The starting design was a 125-residue nanobody modelled against a toxin from Gammaproteobacteria. Its three CDR loops lay across a largely helical surface, with CDR3 also reaching a strand near the target's N terminus. All structures and outcomes described here were computed, and none was confirmed by experiment.

Target sequence: MATKGLVVSPAARDDLAKIYQYGLMEWGEFRSGQYLEKIKSQFWLLVDQINIGVACPDVLPDARKIVVGRHVIFYRQRDDVVQVIRVLHSRQDVHRNLG

Starting nanobody: QVQLQESGGGLVQAGGSLRLSCAASGRTFSIDDTGWFRQAPGKEREFVAAIARYGGVTKYVDSVKGRFTISRDNSKNTVYLEMNSLKPEDTAVYYCGAGNIFRVIFADPSDYDYWGQGTQVTVSS

Predicted complex (target, then binder):
Amino acid sequence: MATKGLVVSPAARDDLAKIYQYGLMEWGEFRSGQYLEKIKSQFWLLVDQINIGVACPDVLPDARKIVVGRHVIFYRQRDDVVQVIRVLHSRQDVHRNLG
Amino acid sequence: QVQLQESGGGLVQAGGSLRLSCAASGRTFSIDDTGWFRQAPGKEREFVAAIARYGGVTKYVDSVKGRFTISRDNSKNTVYLEMNSLKPEDTAVYYCGAGNIFRVIFADPSDYDYWGQGTQVTVSS
């Protein structure tokens, strides 16, 4: 089922900036930019196919998650929009960061 | 400062084609995603298409899928919107916008930091 929009939370936008900054230091501008575009491409896919991620009720009652690269996108549906909650590294403690 | 200039608008009969250009100039033309928006008289500005800076990722509003193609020529700092099979309801002022890849995620005009002046597209029946 396709949704009609995408909202990225302030915390998730901050997550993206940190991901880019880390990548800039490690891989340089071009590779870090491509990685960010990969994550954003996944956001666009979620708008069309919101249910492709795995439900994670232990984290949040109505949240789902999906892996992209070394990160996990946590998201949920609010009304007709996909709300991106956080984008966390796969090694991060989800409960501490979402808590 | 970054400046965006649209061109290529005009009057065309229904079923016809136009190619819009969004040329970027200025001292700092850095990491930017680019989008096309349009505004018909009495209506709000609506998203048409966007193209990512590096990966060629594109997104279109459903009403233009299959008819419009967004593309990018980084050697000319120009983004194009090829519009085919034009309909009277495509009549609008078309604006290009650009913004930082951290901010521009989708079809929200508030994510775009720079805007052109617009180019008129008029499709007659």

Residues are numbered sequentially along each chain, without an antibody scheme. CDR1 sat near target Y20, E29 and K40, and CDR2 gathered around target E37. CDR3 stretched from target Y20 and L36 past K40 to L6, V8 and W44. This design served as the first baseline.

The first design carried A52→R in CDR2, where the alanine had rested against target E37. In the prediction, it looked like a large step backward. No reliable binding pose emerged, possibly because arginine was too long for this close approach, despite its complementary charge.

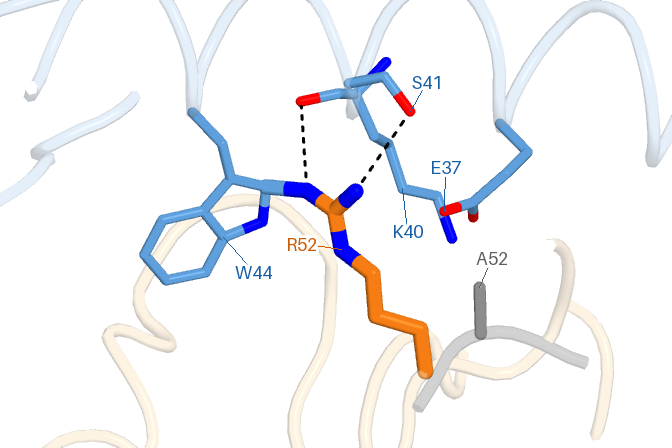
A52→R beside target E37, K40, S41 and W44, with the old side chain gray, the new one orange and target residues blue. The close-ups each come from a single predicted structure, whose polar contacts are dashed; only those that persist from model to model count as bonds in the text.

I105→N replaced a CDR3 isoleucine that had lain against target V8, K40 and F43 and made a backbone hydrogen bond to W44. With this replacement, the binder was predicted to bind more avidly, and it became the baseline. The asparagine hydrogen-bonded to the backbone of target L6 and leaned on W44. Binder R103 and V104 lost backbone hydrogen bonds, while Y54 and G56 gained bonds to target Y20 and E37, respectively. The benefit may therefore have come from a wider resettling of the loops.

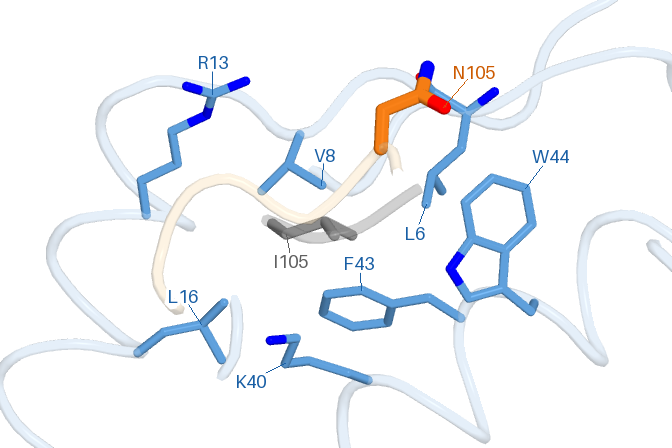
I105→N among target L6, V8, R13, L16, K40, F43 and W44.

Y54→M in CDR2 was paired with F102→Y in CDR3. Y54 had hydrogen-bonded to target Y20, E29 and E37, and F102 had nestled among target L16, A17, Y20 and L36. Predicted engagement was greatly reduced relative to the baseline, and the binder could not be placed reliably. Losing a hydrogen-bonding ring or pushing a hydroxyl into a nonpolar patch could each have been responsible.

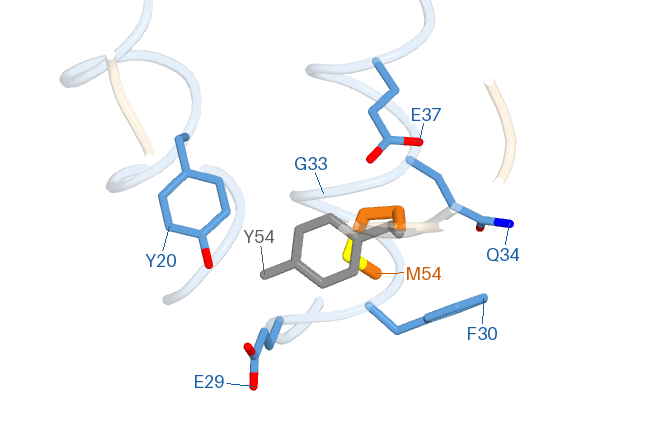
Y54→M laid onto the earlier pose, with target Y20, E29, F30, G33, Q34 and E37.

The next design combined D33→Y in CDR1 with G55→S in CDR2. D33 had formed a salt bridge with target K40 but lay near the like-charged E37, which binder G55 only grazed. Taken together, the replacements appeared to favor binding in the model, and both were kept. S55 hydrogen-bonded to target E37 through side chain and backbone. Y33 scarcely reached target K40, and binder D32 took over both the salt bridge and the proximity to E37. The serine's bonds plausibly helped, although neither replacement was tested alone.

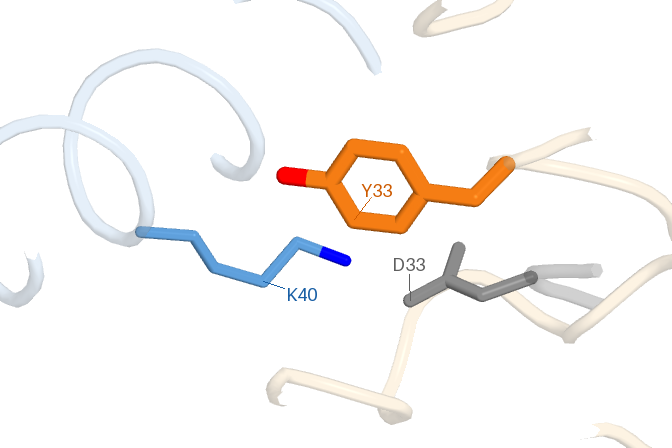
D33→Y beside target K40.

G99→E and D108→R altered two CDR3 positions that had no persistent target contact. Once they were made, the predicted interaction remained about as before, and the baseline was retained. E99 only brushed target K40, and R108 found no steady partner. Binder F29 gained contact with target E29, while binder I101 lost contact with target G33.

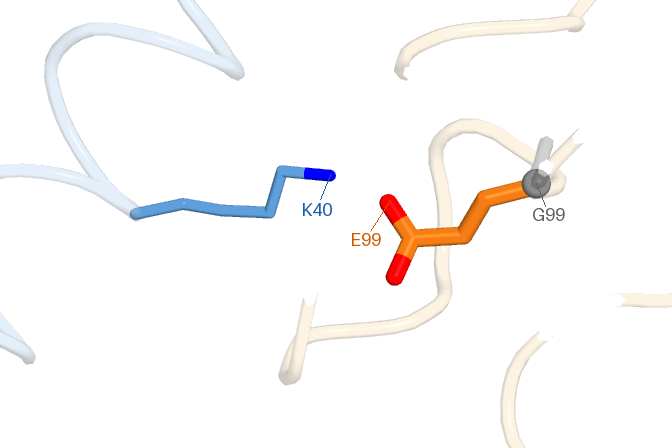
G99→E beside target K40.

D108→R was then combined with A107→S, at another CDR3 position without a steady target partner. The computed result looked like a major setback, with no dependable pose. Direct contacts did not explain the loss.

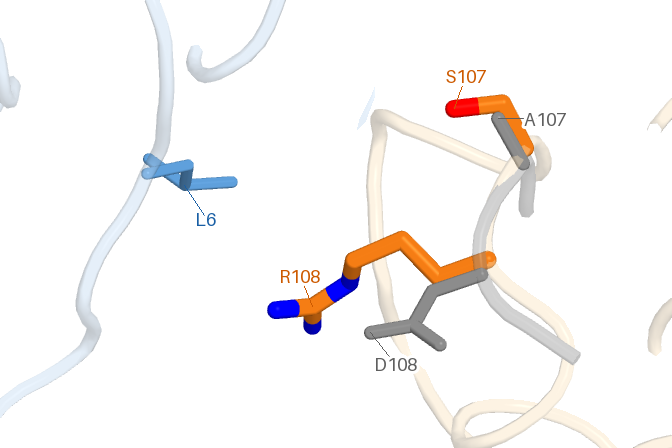
A107→S and D108→R laid onto the earlier pose, with target L6.

D113→A removed a carboxylate near the end of CDR3 that had made no lasting contact with the target. With it, the binder was expected to bind far less avidly, and its placement became uncertain. The aspartate may have supported the loop's shape, but the interface offered no explanation.

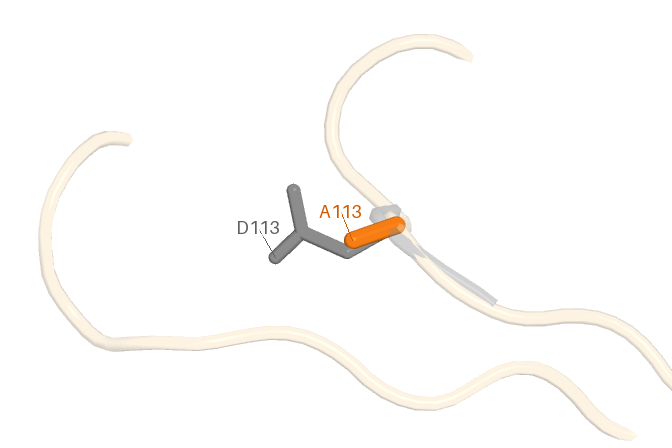
D113→A laid onto the earlier pose, with no target residue close enough to draw.

Another design joined A52→Y with V104→F, N105→R and F106→Y. In the baseline, A52 touched target E37, and both N105 and F106 leaned on target W44. V104 by now lay against target L6, V8 and K40 with a backbone hydrogen bond to W44, much as binder I105 originally had. As a group, the replacements appeared to strongly disfavor modelled binding. No credible pose remained, perhaps because every new side chain was larger and crowded its site.

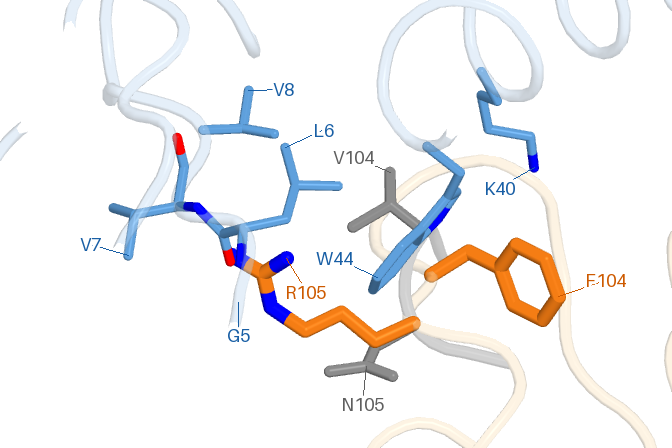
V104→F and N105→R laid onto the earlier pose, with target G5, L6, V7, V8, K40 and W44.

V104→H and F106→P changed the valine facing target L6 and V8 and the phenylalanine on target W44. Once both were made, the predicted interaction was severely undermined and no pose was well defined. Histidine may have been too polar or bulky for the valine's site, and proline may have distorted the loop.

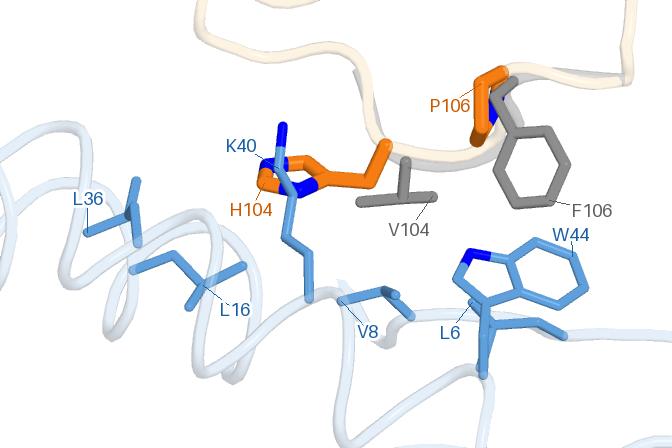
V104→H and F106→P laid onto the earlier pose, with target L6, V8, L16, L36, K40 and W44.

N105→S shortened a side chain that had rested on target W44. This mutant looked far worse in the prediction and yielded no trustworthy pose. Since asparagine had also outperformed isoleucine, its particular length and amide group probably mattered more than polarity alone.

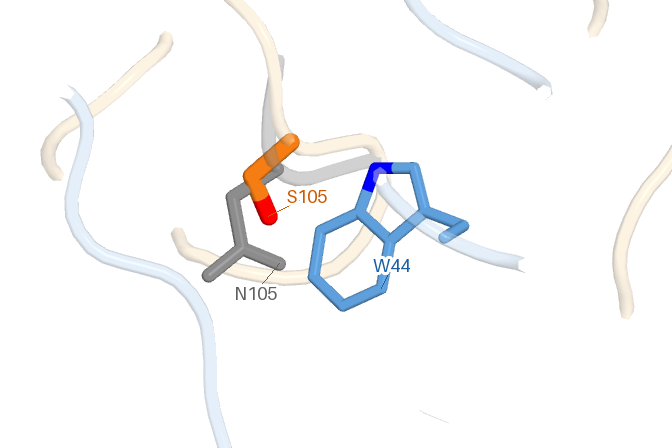
N105→S beside target W44.

Y33→I and S55→N revisited the tyrosine that skimmed target K40 and the serine bonded to target E37. With this pair, the binder was predicted to hold the target much more weakly, and it found no settled placement. Asparagine can also donate hydrogen bonds, but its extra length may have spoiled the fit. A cost from the isoleucine could not be excluded.

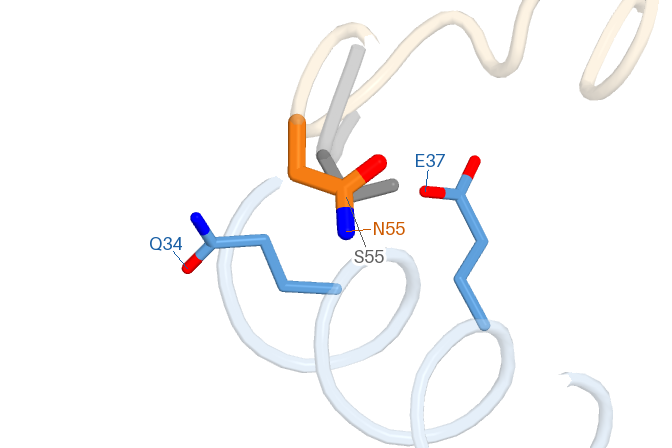
S55→N laid onto the earlier pose, with target Q34 and E37.

Y33→A, S55→P, N105→I and A107→G were made together. The first three positions had touched target K40, E37 and W44, respectively, while A107 had no regular partner. Computed engagement fell far below the baseline, leaving no reliable pose. Proline lacks both the hydroxyl and the backbone NH of serine, and isoleucine had already fared worse at 105, so either could have contributed.

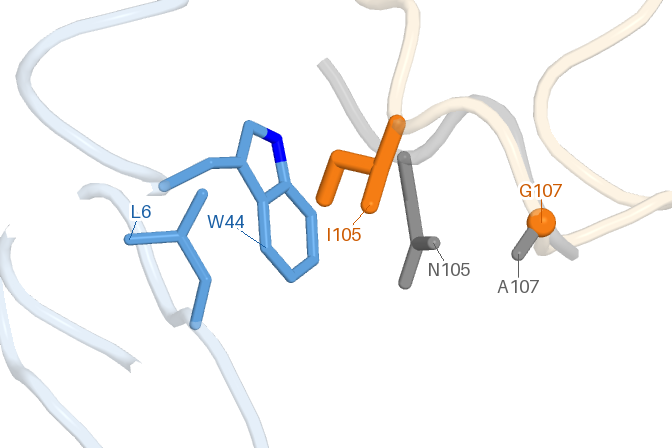
N105→I and A107→G laid onto the earlier pose, with target L6 and W44.

I101→F was paired with F106→L. I101 had fitted against target Y20 and L36 with a backbone hydrogen bond to K40, and F106 had contacted target W44. Jointly, they appeared highly unfavorable to predicted binding, and the complex was poorly defined. A ring may have overfilled the site at 101, or leucine may have been a poor substitute for one at 106.

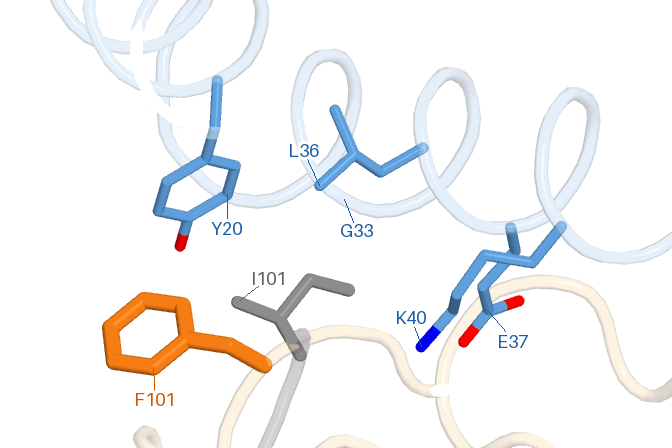
I101→F laid onto the earlier pose, with target Y20, G33, L36, E37 and K40.

G99→E, R103→Y, A107→S and D108→R were next combined in CDR3. Of the old residues, only R103 had a steady contact, a backbone hydrogen bond to target K40. Once these were made, the modelled interaction was strengthened, and all four entered the baseline. Y103 kept the backbone bond and lay against target R13, E99 formed a salt bridge with target K40, and binder R53 gained one with target E29. R108 grazed target L6, while S107 still lacked a partner.

Exchanging a positive side chain for an aromatic ring beside target R13 was a plausible benefit, though it was not isolated. Context evidently mattered, since the other three replacements had appeared earlier in neutral or strongly unfavorable pairs.

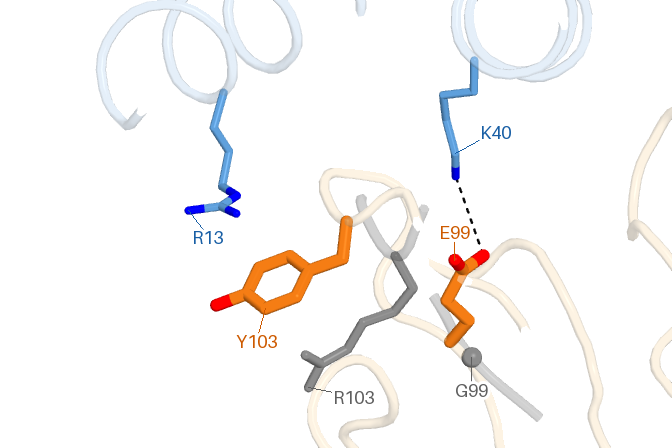
R103→Y and G99→E beside target R13 and K40.

F106→W enlarged the aromatic side chain that had rested on target W44. In the prediction, this mutant looked like an improvement, and it was carried forward. The tryptophan touched W44 only lightly, so the contacts did not account for the gain.

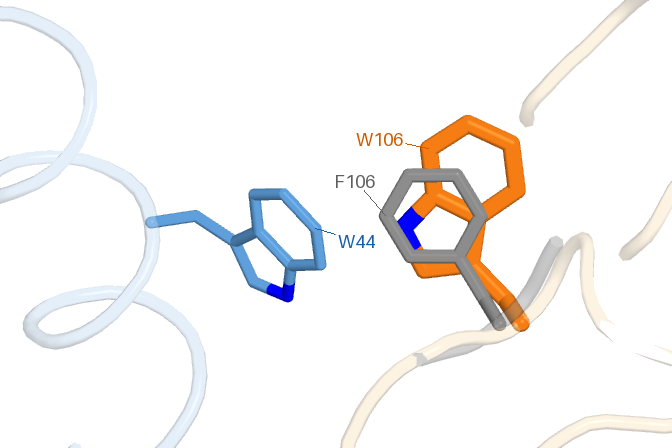
F106→W beside target W44.

R53→K, Y54→R and S55→N in CDR2 were accompanied by V104→A. All three CDR2 residues had hydrogen-bonded to target E37. R53 and Y54 had also engaged target E29, with the tyrosine ring covering F30, G33 and Q34. V104 had sat among target L6, V8, K40 and F43. With these replacements, the binder was expected to bind much less avidly, and the baseline stood. No convincing pose was obtained, perhaps because the fit around E37 was disturbed or alanine left a nonpolar site underfilled.

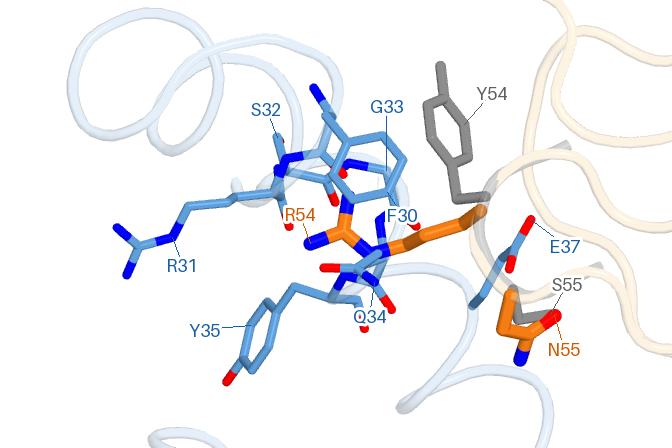
Y54→R and S55→N laid onto the earlier pose, with target F30, R31, S32, G33, Q34, Y35 and E37.

The best design overall carried D33→Y, G55→S, G99→E, R103→Y, I105→N, F106→W, A107→S and D108→R. It was predicted to be far better than the starting nanobody, and its interface was modelled with confidence.

Final nanobody: QVQLQESGGGLVQAGGSLRLSCAASGRTFSIDYTGWFRQAPGKEREFVAAIARYSGVTKYVDSVKGRFTISRDNSKNTVYLEMNSLKPEDTAVYYCGAENIFYVNWSRPSDYDYWGQGTQVTVSS

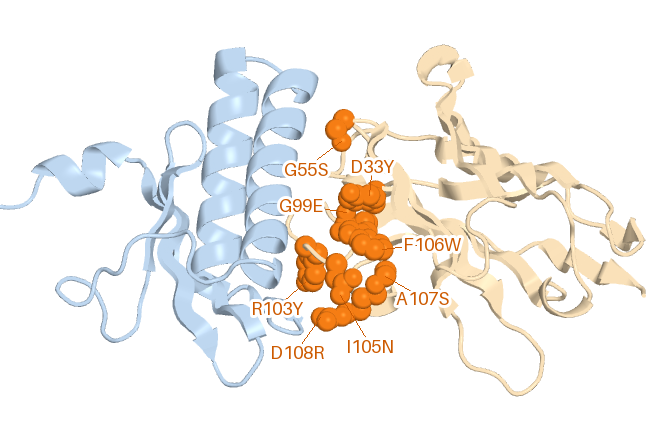
The whole final complex, with the target pale blue, the binder pale orange and side chains that differ from the start as orange spheres.

Against this target, the predictions favored polar partners for the charged helical residues alongside closely sized nonpolar contacts. Acidic binder residues at 32 and 99 paired with target K40. In CDR2, a small residue at 52, arginine at 53, tyrosine at 54 and serine at 55 suited the surface from target E29 to E37. In CDR3, I101 and F102 covered the patch around target Y20 and L36, Y103 lay on target R13, and V104 filled the site by target L6, V8 and F43. Near target W44, asparagine was preferred at 105 and tryptophan at 106.

The predictions argued against arginine at binder position 52, serine at 105 and alanine at 113, even though D113 had no steady target contact. They also discouraged enlarging I101, adding a hydroxyl to F102, resizing V104, replacing Y54 or S55, and placing proline in the contact loops, although those cautions rested on designs with several replacements at once.